Designing a minibinder for EIIAB-Man

The target is EIIAB-Man from Lachnospiraceae.

Target sequence: MKLIVSAHGMLAKEVVNSAGMVFGAIDDLDIVTFVPGENAETLKARYKELIDGYKEDEEILFLVDLFGGSPYNAAFETVIGQDRMDVITGLSLPMLIDVVGIRTMEEDIKAGEVYDKLSGDYVKSCKKLLGNTNEDEMEDDEL

Starting binder: NNNGLSSPERAAKMKEYKKQYEGLRAELIFLANKLEASGNLTDPKLLKELQEVAAKMKAVIAKMKAL

Modelled complex:
Amino acid sequence: MKLIVSAHGMLAKEVVNSAGMVFGAIDDLDIVTFVPGENAETLKARYKELIDGYKEDEEILFLVDLFGGSPYNAAFETVIGQDRMDVITGLSLPMLIDVVGIRTMEEDIKAGEVYDKLSGDYVKSCKKLLGNTNEDEMEDDEL
Amino acid sequence: NNNGLSSPERAAKMKEYKKQYEGLRAELIFLANKLEASGNLTDPKLLKELQEVAAKMKAVIAKMKAL
């Protein structure tokens, strides 16, 4: 499965660089930056150029920063009607680390299966995590 | 390289390794959240902790694949 990490400014590069410090070099990952003066058509053309170089049956997962932003809109237009592709929003370091870990564990994972395997909430309160003893909040049996 | 393990013994080891993997994954996500929340994606203490957990997780995955 190929990862395309695309976001505003330098965000994608910085997040991928940090994840690479954790895992070492991350294979099968391409970065597409979005800067002032570009638009969704510029991004679509760059996504197509990358994808045309991949294997025809390659699974492709887009990781983008913002729902409804140009990286998302370009990725959505690329993935629509393609069962081997998906787009996940909310790019962050813990999200990228989780995705890379899942891909490492599951060699044959499909792009459309990754979202359901994510831990989900990548926004935490340091105070609540360090001072909180609510381990029993997960005792609700609907979990 | 678990040559000589019975089918029940391999299943017991796989269950053990899966539990280790899930614990390491949860730890990795927790530390990644701390690193991002710190505002310094290159914090050397947190990066070292993340690298250690990632290395352990990779080792457990390799053991699972060898079964």

All the structures and binding effects here come from computation rather than measurement.

The first mutant carries M64S. In the starting binder, Met64 sits on the second helix and rests against the target's Met105. What would you expect the edit to do to binding, if anything? Weaken it, the prediction says. The mutant cannot be placed reliably on the target. A small, polar serine probably cannot replace the nonpolar contact between the methionines, and the starting binder remains the current lead.

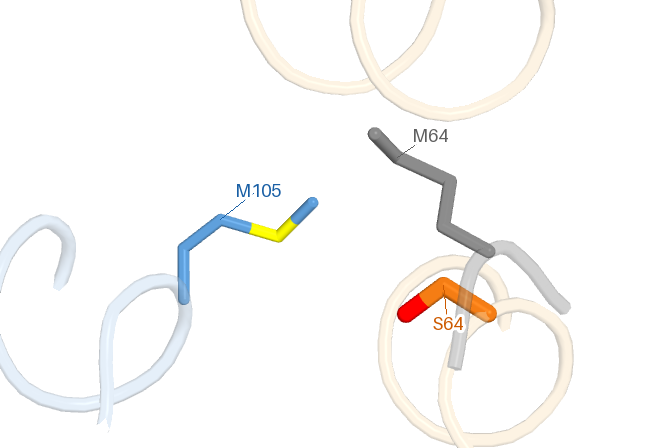
M64S beside the target's Met105, with the old side chain in gray, the new one in orange and the target in blue. Each close-up shows one of several predicted models, with close polar atoms joined by dashes; some don't hold up in repeat predictions, and the text doesn't count them.

Now take E36M, I61L and M64L together. Glu36, on the first helix, touches the target's Ser92, Leu93 and Pro94 and hydrogen-bonds to the Leu93 backbone. On the second helix, Ile61 meets the target's Thr104 and Met105, and Met64 also meets Met105. Is the combination positive, negative or null for predicted affinity? Negative, most likely, so it is dropped. No dependable binding arrangement emerges. Methionine cannot reproduce the glutamate's hydrogen bond, but any of the edits could be responsible.

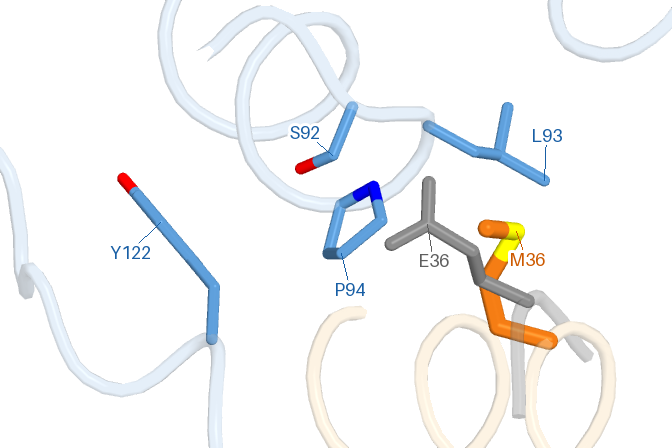
E36M with the target's Ser92, Leu93, Pro94 and Tyr122.

Consider L28W, I29Y and L50I. On the first helix, Leu28 lies against the target's Phe23 and Ile97, and Ile29 against its Asp98 and Tyr122. Leu50, on the second, touches its Val22. Does this mutant hold on as well as the current lead? No, it is predicted to hold less well, and is set aside. Its position on the target is uncertain. The large aromatic rings may crowd the interface, though their effect cannot be separated from that of L50I.

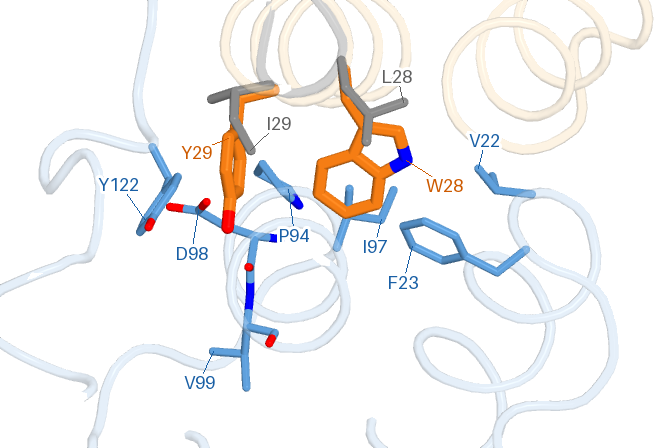
L28W and I29Y, laid onto the earlier design's pose, near the target's Phe23, Ile97, Asp98 and Tyr122.

I61V shortens the binder side chain that meets the target's Thr104 and Met105. What should that do to the strength of binding? The calculation suggests weaker binding, so Ile61 stays. There is no trustworthy structure to inspect, but valine keeps isoleucine's branching while losing a carbon, which suggests that reach matters here.

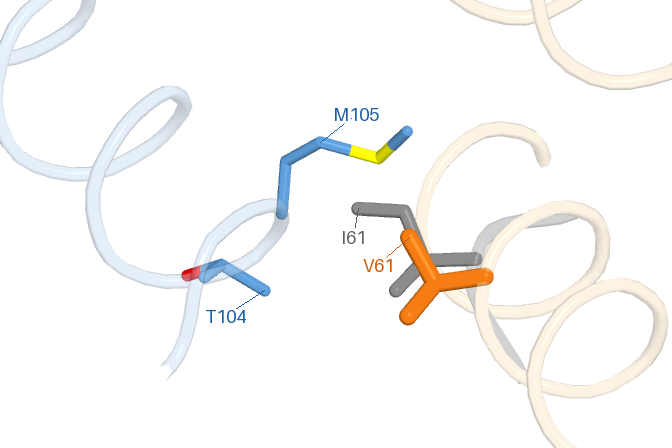
I61V beside the target's Thr104 and Met105.

The next mutant combines L35F, L41Q and K58R. Leu35, on the first helix, touches the target's Leu93. Leu41, in the loop between the helices, touches its Leu93 and Ser18, and hydrogen-bonds to Ser18 through its own backbone. Lys58, on the second helix, lies against the target's Phe23 and hydrogen-bonds to that residue's backbone. How would you rate the set for affinity? Negative, as computed, and none of it is kept. The binder finds no clear placement. A polar glutamine may suit Leu93 poorly, but no edit is tested alone.

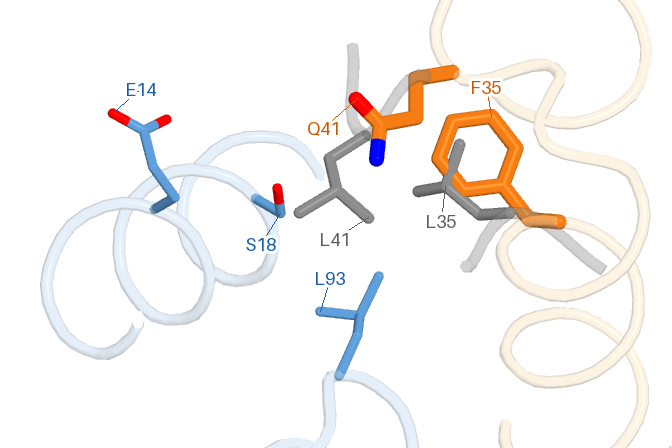
L41Q and L35F with the target's Glu14, Ser18 and Leu93.

A32T changes a first-helix alanine that sits against the target's Pro94. Does the binder keep its grip? No, the modelled grip is weaker, and alanine stays. The mutant's contacts cannot be read with any certainty, but a plausible explanation is that the helix passes too close to the target to fit a branched side chain.

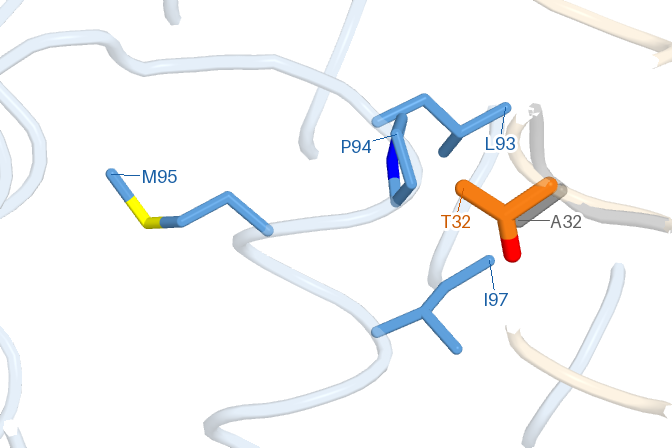
A32T, laid onto the earlier design's pose, with the target's Leu93, Pro94, Met95 and Ile97.

K58L replaces the binder lysine that touches the target's Phe23 and hydrogen-bonds to its backbone. What do you expect this to do to binding? Strengthen it, according to the prediction, and this mutant becomes the current lead. Leu58 loses the hydrogen bond and only grazes the target's Phe23 and Thr104, so the contacts do not explain the gain. Perhaps leucine steadies the helix, or avoids holding a charge beside a nonpolar patch.

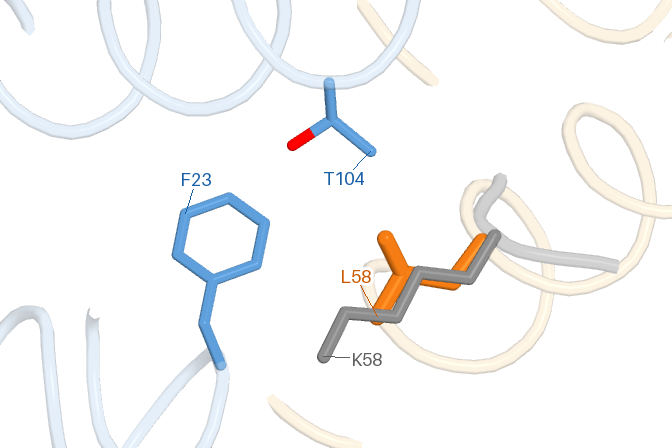
K58L near the target's Phe23 and Thr104.

G23E alters the binder's Gly23, a first-helix residue with no lasting contact with the target. Would you call it positive, negative or null? Null, most likely: predicted affinity is about the same, and the edit is not carried forward. The new glutamate does not engage the target either. It generally suits a helix better than glycine does, but no benefit shows here.

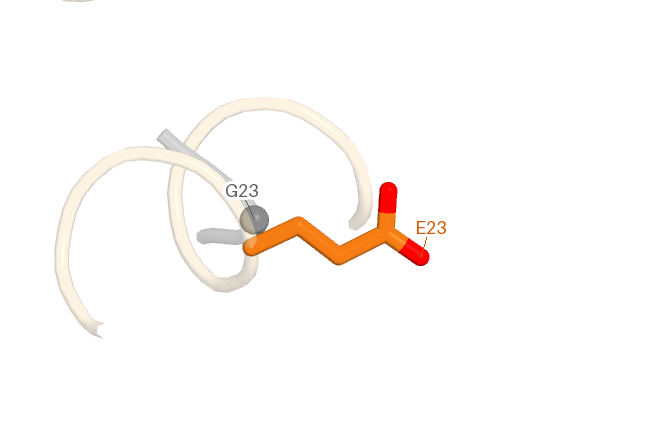
G23E on the binder, with no target residue close enough to be drawn.

Here is I61V again, now alongside Leu58, trimming the side chain that touches the target's Thr104 and Met105. Does this version hold on as well as the current lead? No, it is predicted to hold far less well, and Ile61 is retained. Again no reliable complex forms in the model. A loss in both backgrounds supports the idea that valine is too short for this spot.

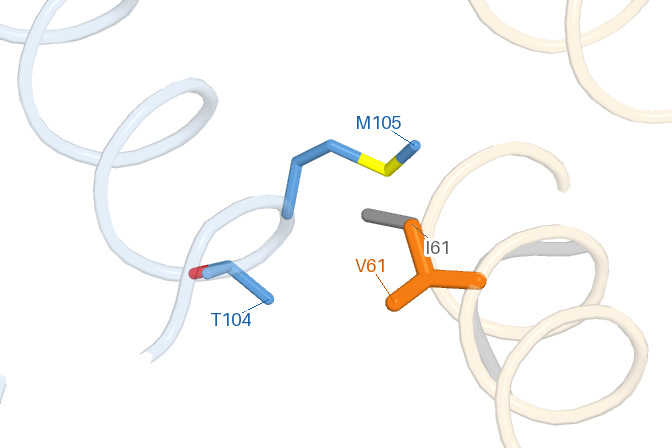
I61V with the target's Thr104 and Met105.

L50I now comes alone, changing the second-helix leucine that rests on the target's Val22. What might swapping one isomer for another do to binding? It weakens predicted binding greatly, so leucine stays. The new contacts are unresolved. Isoleucine branches closer to the backbone, which may spoil the fit against Val22 and is also somewhat less favorable in a helix.

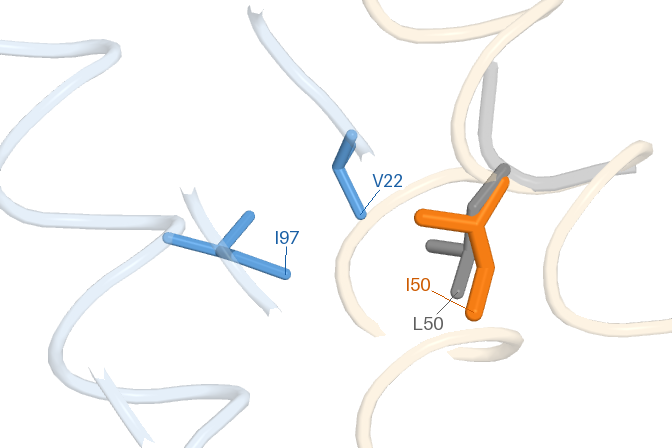
L50I, laid onto the earlier design's pose, near the target's Val22 and Ile97.

L50F puts an aromatic ring in place of that same leucine beside the target's Val22. How do you rate it for affinity? Strongly negative in the calculation, and the current lead is unchanged. This mutant also lacks a convincing placement. The ring may be too bulky, and together with L50I it suggests that the site needs leucine's shape as well as its nonpolar character.

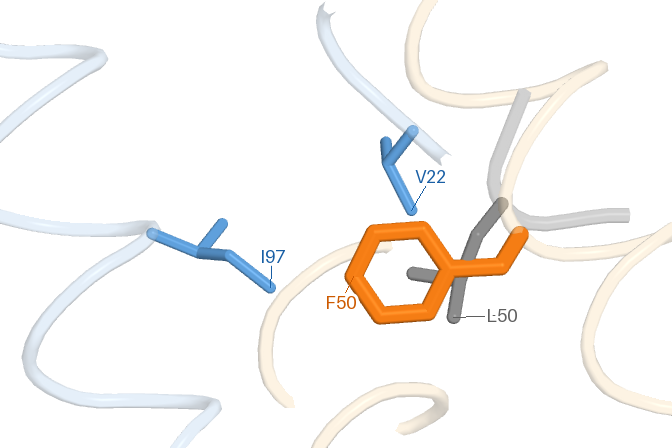
L50F near the target's Val22 and Ile97.

I61F enlarges the binder residue that meets the target's Thor104 and Met105. Is the hold as good as before? No, it is computed to be weaker, and the edit is left behind. The binder adopts a different pose, with Phe61 against the target's Phe76 and Ile80. The ring probably fits the original site poorly, so both smaller and larger replacements seem to miss what isoleucine provides.

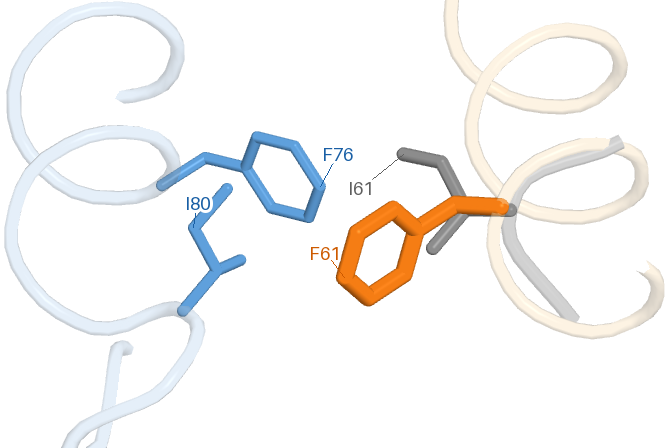
I61F, with the old binder laid onto the new pose, beside the target's Phe76 and Ile80.

Turn to N33M, on the first helix. In the current lead, Asn33 touches the target's Pro94 and hydrogen-bonds to the backbone of its Asp121. What would you expect to happen to binding? It is predicted to strengthen, and N33M joins K58L in the current lead. Met33 gives up the hydrogen bond, keeps the Pro94 contact and reaches the target's Tyr122 and Lys124. A longer, flexible nonpolar side chain probably covers enough surface to outweigh the lost bond.

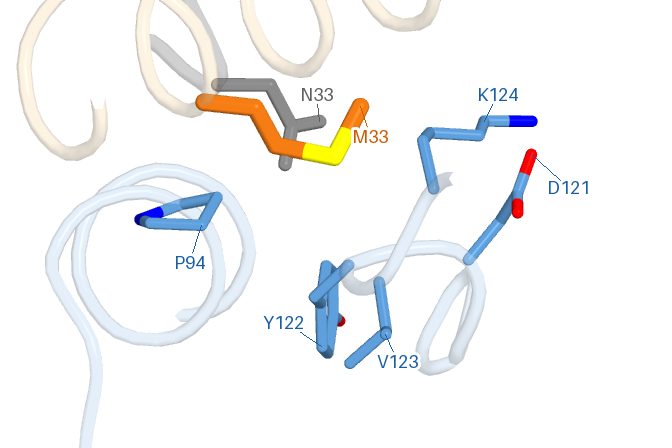
N33M among the target's Pro94, Asp121, Tyr122, Val123 and Lys124.

Take K18M, L24Y and D43E together. The binder's Lys18 and Leu24 are on the first helix, Asp43 is in the loop, and none touches the target consistently. Is the set positive, negative or null for predicted affinity? Positive, most likely, and all three edits enter the current lead. Met18 now meets the target's Met105, while Tyr24 and Glu43 make no persistent contact. Elsewhere, Leu41 gains the target's Val15 and Leu28 loses its contact with the target's Phe23. Extra nonpolar cover for Met105 is a plausible reason, but no mutant isolates K18M.

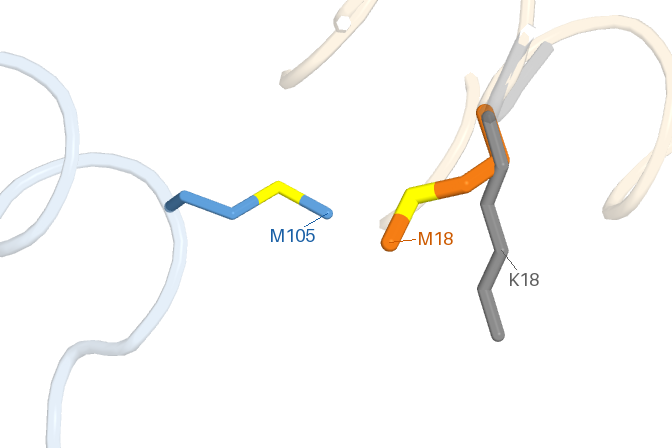
K18M beside the target's Met105.

Now consider K13R, T42I and L58K. Lys13, on the first helix, has no regular partner on the target, Thr42 in the loop touches the target's Met21, and Leu58 now rests against its Thr104. Does this mutant hold on as well? No, the predicted hold is far weaker, and the edits are discarded. Arg13 stays disengaged, Ile42 loses Met21, and Lys58 regains its contact and hydrogen bond with the target's Phe23. Leu28 also returns to Phe23, but Ala32 loses the target's Leu93, and Leu41 its Glu14 and Val15. Reversing K58L probably contributes, and a disturbed loop may add to the cost.

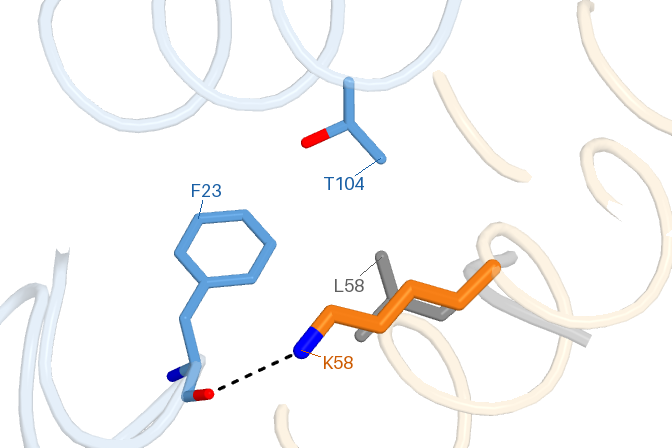
L58K near the target's Phe23 and Thr104.

L35E, E36K and L41F change the end of the first helix and the loop. Leu35 touches the target's Leu93, and Glu36 hydrogen-bonds to that residue's backbone. Leu41 contacts the target's Glu14, Val15 and Ser18, with a backbone hydrogen bond to Ser18. What should these edits do to binding? Weaken it greatly, by the prediction, so the current lead stands. Glu35 still touches Leu93, Lys36 disengages, and Phe41 meets the target's Ser18, Met21 and Leu93. The binder's Gly39 takes over the bond to Ser18 and Leu28 regains the target's Phe23, while Ala32 loses Leu93 and Thr42 loses Met21. A charge against Leu93, the lost Glu36 bond and a shifted loop could each contribute.

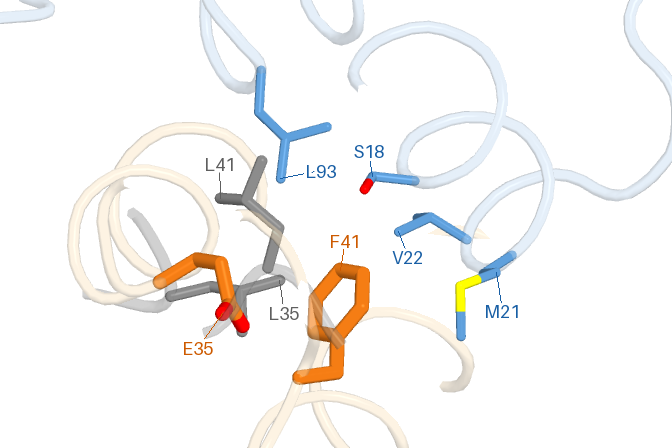
L41F and L35E, with the old binder laid onto the new pose, near the target's Ser18, Met21, Val22 and Leu93.

The best design overall carries K18M, L24Y, N33M, D43E and K58L. It is predicted to bind far better than the starting binder, and its interface is modelled with confidence.

Final sequence: NNNGLSSPERAAKMKEYMKQYEGYRAELIFLAMKLEASGNLTEPKLLKELQEVAAKMLAVIAKMKAL

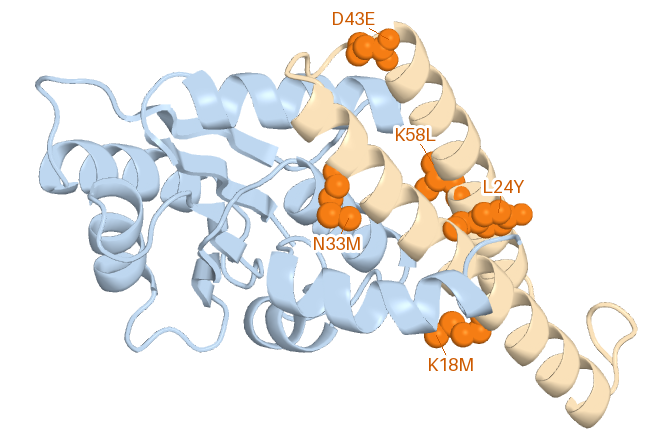
The whole final complex, with the target in pale blue, the binder in pale orange and the side chains that differ from the start as orange spheres.

So what does this target want from a binder? The predictions favor a closely fitted, largely nonpolar face across both helices. On the second helix, they favor leucine at 50 against the target's Val22, isoleucine at 61 against its Thr104 and Met105, methionine at 64, and leucine over lysine at 58. On the first, they favor a small alanine at 32 against the target's Pro94 and a methionine at 33 reaching its Tyr122 and Lys124. The binder's Met18, Leu35, Leu41 and Thr42 also belong to the favored interface, though the evidence for them comes only from combined edits.

Polar contacts accompany this face in the best model. The binder's Glu36 hydrogen-bonds to the target's Leu93 backbone and Gln51 to its Met21 backbone, while Arg25 and Lys65 form salt bridges with its Asp98 and Glu107, respectively. None of these is tested alone. The predictions argue against reshaping positions 50 and 61, even conservatively, against threonine at 32 or serine at 64, and, more tentatively, against bulky rings at 28 and 29 or a charge at 35.